# Reading a nanobody interface on a bacterial multi-ubiquitin protein

The target is a multi-ubiquitin domain-containing protein from bacteria. Its site combines short helical stretches with neighboring loops and strands, offering charged side chains, small hydrophobic patches and exposed backbone.

Target sequence: MSENEKHPERLHIFVNRRRFDEGDGVKPEMTGREIAALVDTPADNAVIRFDSGPDKREIGIDESVHIKNGQHFLVTRKVVEGGNEPGTNRK

Starting binder, a 117-residue nanobody: QVQLQESGGGLVQAGGSLRLSCKASGIFFGPRRFTWYRQAPGKERELVALITRYGDEITVDSVKGRFTISRDNVQNTVYLEMNNLKPEDTAVYYCNARNIGDEPRYWGQGTQVTVSS

Predicted complex (target, then binder):
């Protein structure tokens, strides 16, 4: 049984409720494109928002933001399979 | 058997360039993300750059503008182009492949890059 490896506290964030740290690509300044890359969402189809409080402001795909330890982000897709056709109604 | 094989390391003068290659066999190359890590003597392994299945990239600030990651899905190969090399880039460089969030991870044997001043 492997133990979790102990490390000094690392810069980490949560994207779509999953934890990412510096070993995953987290760094002190990240663009929306880079945040989306953590969860393998193509930049052309990504919407990135802060999700750490009531402010759900969108982060531009090339906008650089300062990463604070423990921040939460939400990445969603602009277009999902089956959901982008005009007039389609899921009932 | 899954194999990742790094190549292209060597001894180079400061300011020089190298291209590292990571050739993958025995895995489905297309759906995976690839990451270059490096480990200098006495230091922890650190991420250098990654490339997603869609070609999106993260490159750490210490090498941004000098190192470029790329992938060739036809040749099943990932590259790290390293320009303007500095002595602090001296390390063993490892290629790593995985699905996002999945185990197992696949590692190569590493390739030594030594940058002399």
């Amino acid at each position: 049984m492997s133990e979790n490896e102990k490390h000094p506290e690392r810069l980490h964030i949560f994207v779509n409720r999953r934890r990412f740290d510096e070993g995953d690509g987290v760094k002190p300044e990240m663009t929306g494109r880079e945040i989306a890359a953590l969860v393998d969402t193509p930049a052309d189809n990504a919407v990135i928002r802060f999700d750490s409080g009531p402010d759900k402001r969108e982060i531009g795909i090339d906008e650089s933001v300062h990463i604070k330890n423990g921040q939460h982000f939400l990445v969603t897709r602009k277009v999902v399979e089956g959901g982008n056709e005009p007039g389609t109604n899921r009932k | 058997q899954v194999q990742l094989q790094e190549s292209g390391g060597g001894l180079v003068q400061a300011g020089g360039s190298l291209r590292l290659s990571c050739k993958a066999s025995g895995i489905f190359f297309g759906p995976r993300r690839f990451t270059w890590y490096r480990q200098a003597p006495g230091k922890e392994r650190e991420l250098v750059a990654l490339i997603t299945r869609y070609g999106d990239e993260i490159t750490v600030d210490s090498v941004k503008g000098r190192f470029t990651i790329s992938r060739d899905n036809v040749q099943n190969t990932v590259y790290l182009e390293m320009n303007n090399l500095k002595p602090e880039d001296t390390a063993v460089y490892y290629c790593n492949a995985r699905n996002i969030g999945d185990e197992p991870r696949y590692w190569g044997q590493g390739t030594q890059v030594t940058v002399s001043s």

Numbering runs sequentially along each chain, without an antibody scheme. Every structure and outcome here is a model's prediction, plausible but untested by experiment.

The site includes the target's Gly23, Asp24, Lys27 and much of the stretch from Glu34 to Ala43. The nanobody meets it with its framework and its three variable loops, CDR1, CDR2 and CDR3. Each round mutates the best binder so far, called the reference, and is compared with it.

## The loops facing the target's Ala37 to Ala43

Q: Round 1 puts asparagine into two loops, with R33N in CDR1 and Y54N in CDR2. What happens?

A: The variant is predicted to bind far worse. In the reference, binder Arg33 hydrogen-bonds to the backbone of target Ala37 and Leu38, while binder Tyr54 lies against target Asp40 and Pro42. The model cannot place the variant reliably, so its contacts are unknown. Asparagine probably lacks both arginine's reach and tyrosine's broad face, though either loss could be responsible.

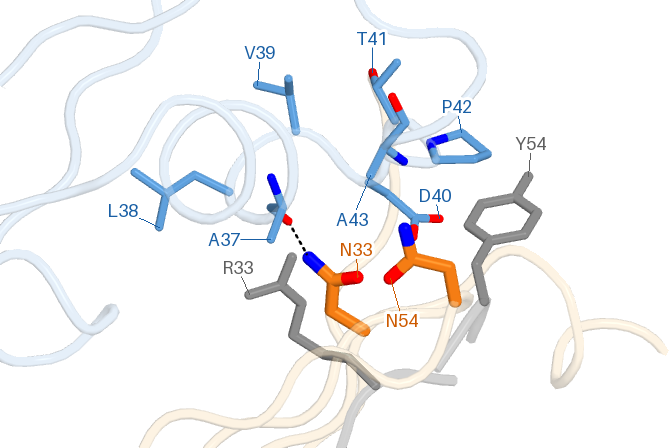
R33N and Y54N, with old side chains in gray, new ones in orange and the target's Ala37 through Ala43 in blue. These views use one predicted model apiece and draw its polar contacts as dashes; the text counts only contacts that most of the models share.

Q: Round 2 makes T52V and D56Y, both in CDR2. How does this pair fare?

A: It is computed to be strongly unfavorable. Binder Thr52 normally rests on target Ala37, and binder Asp56 hydrogen-bonds to the backbone of target Ala43. No dependable complex emerges for the variant. Valine keeps threonine's size but drops its hydroxyl, and tyrosine replaces a compact carboxylate with a large ring. Losing the backbone bond is one plausible cause, but the two mutations cannot be separated.

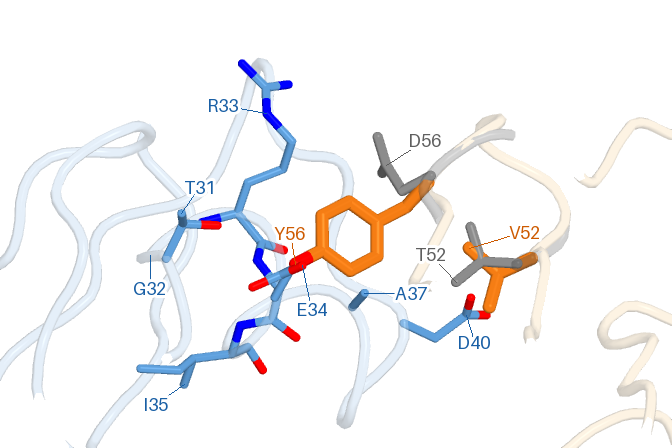
D56Y and T52V, laid onto the reference's pose, with target Thr31, Gly32, Arg33, Glu34, Ile35, Ala37 and Asp40.

Q: What about round 3, which combines R33G in CDR1 with I100Y in CDR3?

A: By the model, this design is much less likely to bind. Glycine has no side chain to replace the hydrogen bonds of binder Arg33, and tyrosine adds bulk where binder Ile100 sat against target Val39 and Asp40. The variant's position on the target is uncertain. Both variants lacking the arginine fare badly, which suggests that it matters, although each carries another mutation.

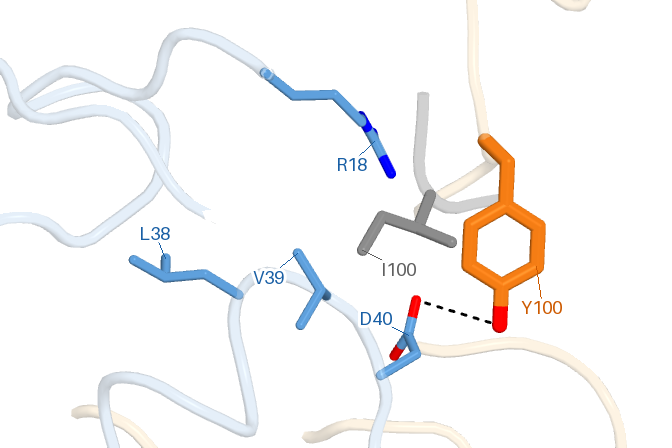
I100Y beside target Arg18, Leu38, Val39 and Asp40.

Q: In round 4, CDR2 receives T52Y and I58L. What do you expect?

A: Predicted binding is far worse, and the starting design remains the reference. Binder Ile58 nestles among target Gly25, Lys27, Glu34, Ala37 and Leu38, sharing Ala37 with binder Thr52. With no trustworthy placement of the variant, the cause must be inferred. Tyrosine may be too large for threonine's space, or leucine, branching one carbon farther out than isoleucine, may fit the patch poorly.

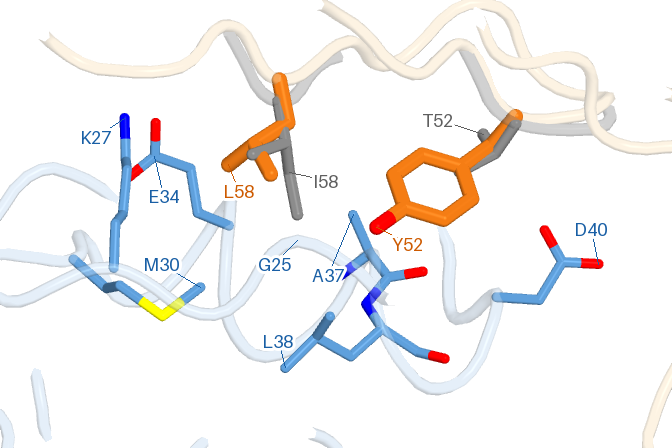
I58L and T52Y, superimposed on the reference's pose, with target Gly25, Lys27, Met30, Glu34, Ala37, Leu38 and Asp40.

## The start of CDR1 and the end of CDR2

Q: Round 5 exchanges a ring for a branched side chain with F28I in CDR1. What is the effect?

A: The variant is about as likely to bind as before, by the model, and the reference stays. Neither Phe28 nor Ile28 of the binder keeps a contact with the target, which probably explains the indifference.

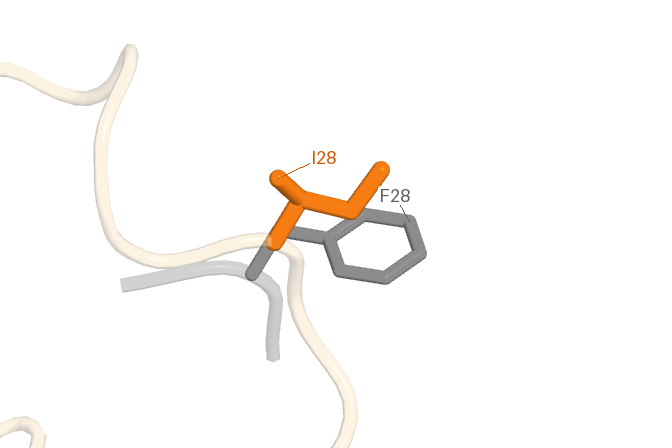
F28I, with no target residue near enough to draw.

Q: Round 6 makes E57T in CDR2. What does trading glutamate for threonine do?

A: The design is predicted to bind better and becomes the reference. Binder residue 57 only grazes target Glu34, both before and after, so no new contact explains the gain. Removing a negative charge near that glutamate may ease repulsion, and threonine's preference for extended backbone may also help. Thr57 is carried forward.

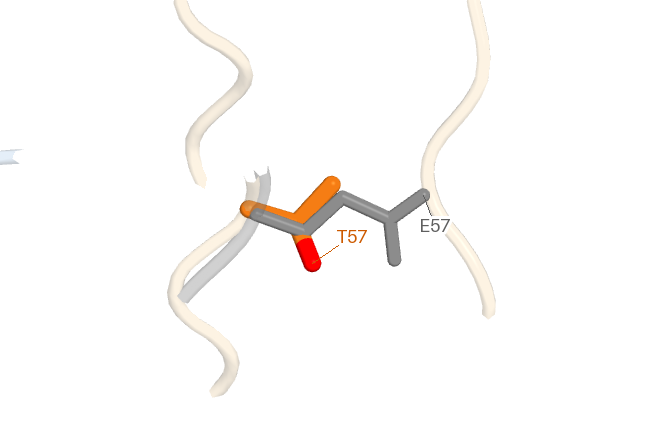
E57T, with no target residue within drawing range.

Q: Round 7 moves one residue along CDR2, to I58Y. How does tyrosine do here?

A: The mutation is computed to be highly unfavorable and is dropped. Binder Ile58 had bridged target Gly25 and Lys27 and the helix bearing Glu34, Ala37 and Leu38. With tyrosine, the model settles on no convincing arrangement. This time a single mutation is responsible, and the likely reason is that a long, flat ring cannot fit where isoleucine does. A strict shape requirement would also fit round 4, without proving leucine was at fault there.

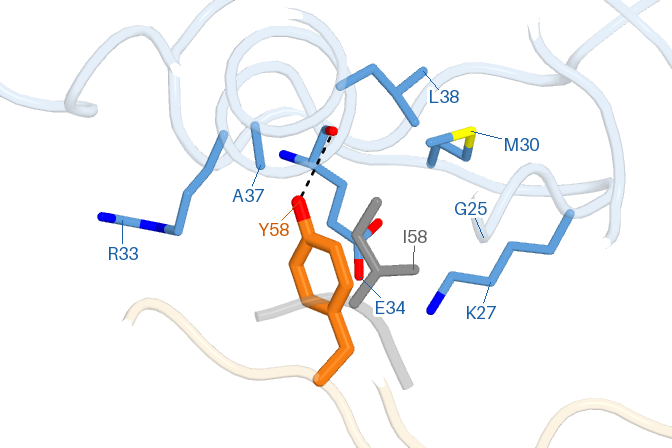
I58Y among target Gly25, Lys27, Met30, Arg33, Glu34, Ala37 and Leu38.

## CDR3 and CDR1

Q: Round 8 brings I100L and R105Q into CDR3. Which way does the prediction go?

A: By the model, the variant is more likely to bind, and both mutations join Thr57 in the new reference. In the outgoing reference, binder Ile100 touches only target Asp40, whereas Leu100 lies against target Arg18, Val39 and Asp40. Leucine's more distant branch may reach this surface better. Binder residue 105 has no lasting contact as arginine or glutamine. The contacts point toward Leu100, but the change in charge at 105 could also contribute.

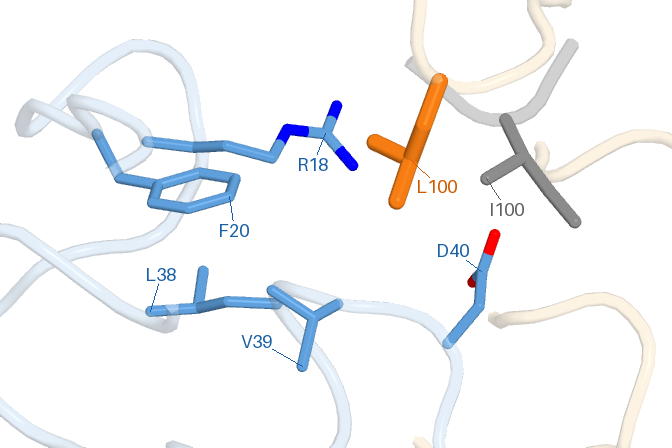
I100L with target Arg18, Phe20, Leu38, Val39 and Asp40.

Q: Round 9 removes a proline from CDR1 and adds one to CDR3, through P31S and E103P. What follows?

A: Predicted binding is essentially unchanged, so neither is kept. Neither position holds on to the target before or after. Elsewhere, binder Leu100 gains a contact with target Phe20, a reminder that an extra contact need not mean a better design.

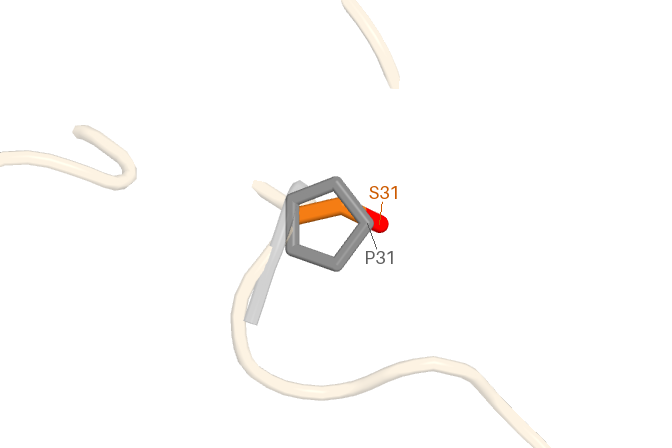
P31S, with no target residue close enough to show.

Q: Round 10 applies F28I to the reference that now carries Thr57, Leu100 and Gln105. What does it do in this setting?

A: It is computed to be roughly neutral again and is left behind. Binder residue 28 still forms no regular contact with either side chain, so the intervening mutations appear to have given it no new role.

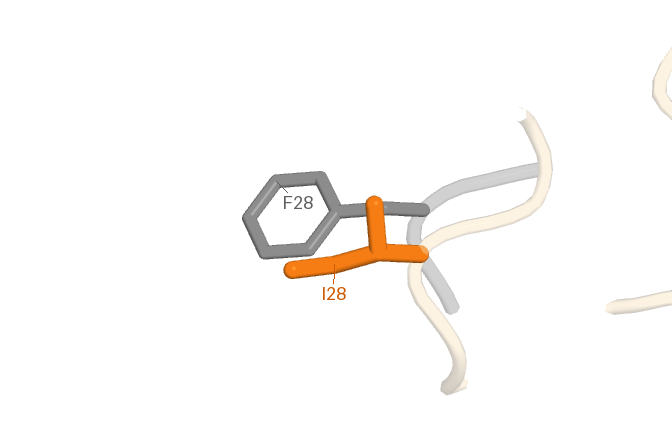
F28I in the updated reference, with no target residue in drawing range.

Q: And P31S by itself, in round 11?

A: This variant is predicted to bind about as well as the reference, which stands. Serine allows more backbone freedom than proline and adds a hydroxyl, but neither residue engages the target consistently. This makes it less likely that round 9 concealed two opposing effects.

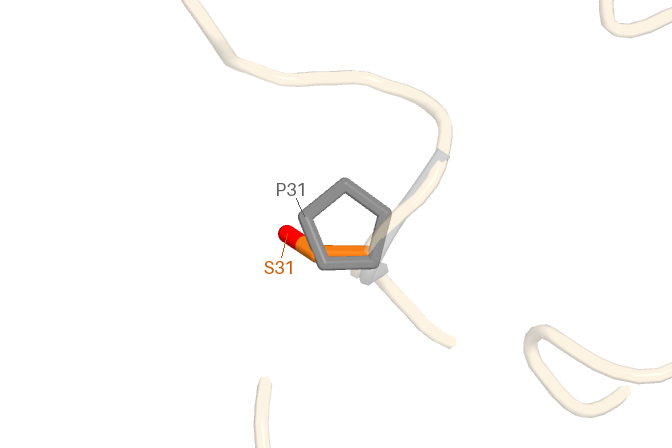
P31S alone, with no target residue near enough to appear.

Q: Round 12 pairs G30S in CDR1 with E103P in CDR3. What comes of restricting both backbones?

A: The pair is computed to be neither favorable nor unfavorable, and is not adopted. Old and new residues alike lack stable contacts with the target. Any stiffening of the loops seems to matter little to the interface.

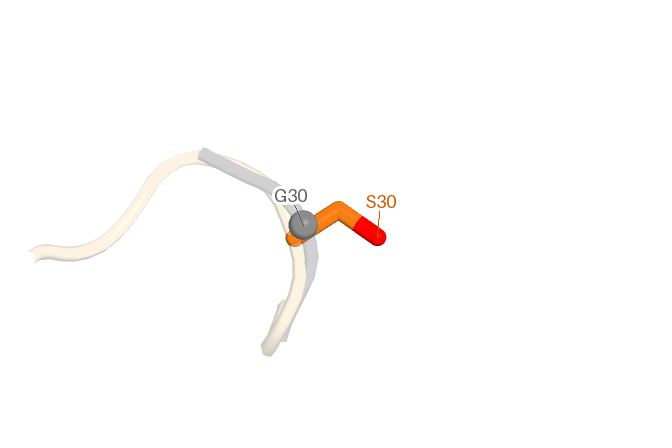
G30S, with no target residue close enough to include.

Q: How does P31S behave alongside the CDR3 mutation D102E in round 13?

A: By the model, the chance of binding hardly moves, and the reference is retained. Glutamate keeps aspartate's charge and extends it by one carbon, yet finds no regular partner on the target. Neither did binder Asp102, and position 31 remains uninvolved.

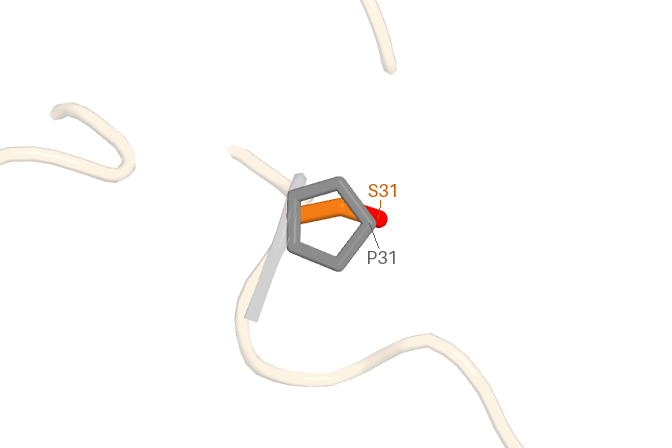
P31S from this pair, with no target residue near enough to draw.

Q: Round 14 replaces a CDR1 arginine with an aromatic residue, R32Y. What is your guess?

A: Predicted binding stays about level, and the mutation is set aside. Neither Arg32 nor Tyr32 of the binder maintains contact with the target, although its Arg33 does. Neighbors in sequence can have very different jobs.

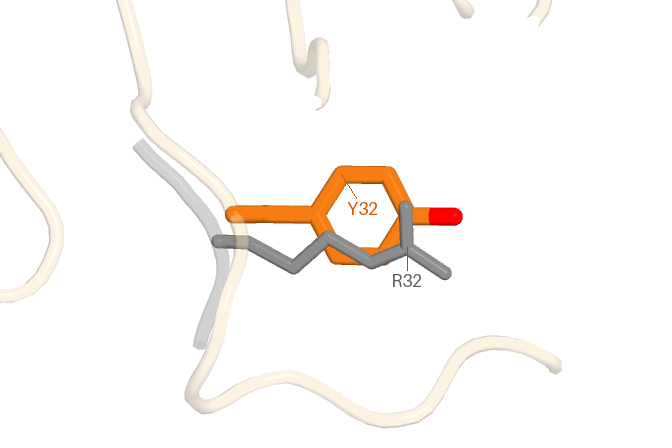
R32Y, with no target residue within drawing distance.

Q: What does G30S do alone, in round 15?

A: Its computed effect is close to neutral, leaving the reference in place. As in round 12, binder residue 30 has no persistent target contact in either form. The loop apparently does not need glycine's flexibility here.

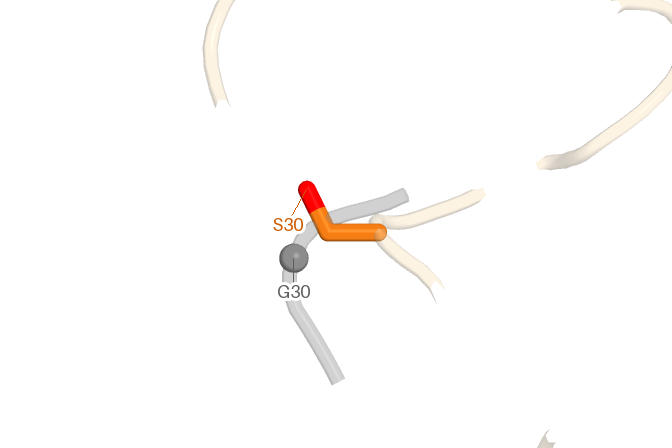
G30S alone, with no target residue close enough to appear.

## CDR2 at positions 56 and 57

Q: Round 16 installs two branched hydrophobic residues with D56V and T57I. How does the design respond?

A: It is predicted to bind far worse, and neither mutation is kept. Binder Asp56 hydrogen-bonded to the backbone of target Ala43, whereas Val56 leans on target Ala37. Binder Ile57, like Thr57, only brushes target Glu34. The new packing probably fails to repay the lost hydrogen bond, which would agree with round 2. Still, Asp56 is never mutated alone, and the loss of threonine's hydroxyl may share the blame.

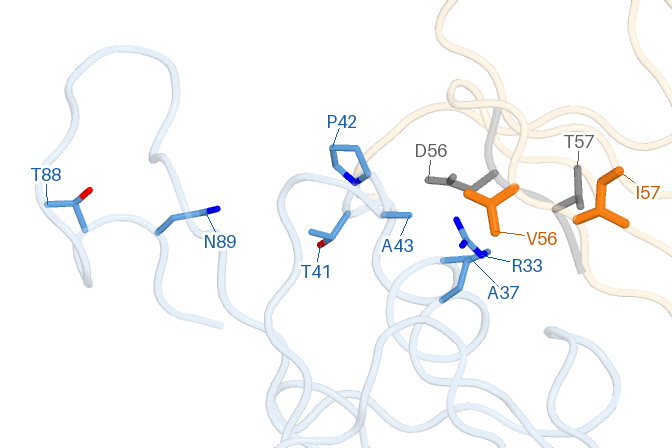
D56V and T57I with target Arg33, Ala37, Thr41, Pro42, Ala43, Thr88 and Asn89.

## The whole interface

The best design comes from round 8. It carries E57T, I100L and R105Q and is predicted to bind far better than the start, with a confidently modelled interface.

Final sequence: QVQLQESGGGLVQAGGSLRLSCKASGIFFGPRRFTWYRQAPGKERELVALITRYGDTITVDSVKGRFTISRDNVQNTVYLEMNNLKPEDTAVYYCNARNLGDEPQYWGQGTQVTVSS

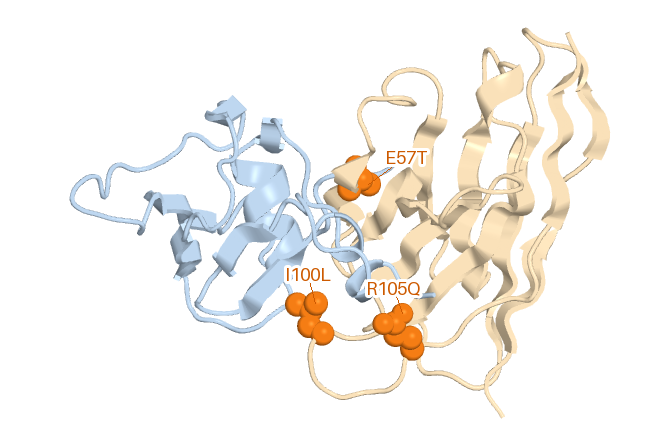
The final complex, with the target in pale blue, the binder in pale orange and the side chains changed from the start as orange spheres.

The predictions favor a binder that reaches the target's backbone with polar side chains. Binder Arg33 bonds to target Ala37 and Leu38, and in the final design also packs against Leu38 and forms a salt bridge with Asp40. Binder Asp56 bonds to target Ala43. Positions never mutated add support: binder Tyr37 and Thr59 hydrogen-bond to target Gly23 and Lys27, binder Leu47 covers target Asp24 and Gly25, and binder Asp61 and Arg98 pair with the opposite charges of target Lys27 and Asp24.

For packing, the predictions favor isoleucine at binder position 58, with small Thr52 and aromatic Tyr54 retained, though those two are tested only in pairs. They prefer neutral threonine to glutamate at 57, and Leu100 together with Gln105. The mutations tried at 28, 30, 31, 32, 102 and 103 offer little either way. The clearest thing to avoid is a bulky tyrosine at 58, followed, on the evidence of paired mutations, by enlarging Thr52 or giving up the hydrogen bonds of the binder's Arg33 and Asp56.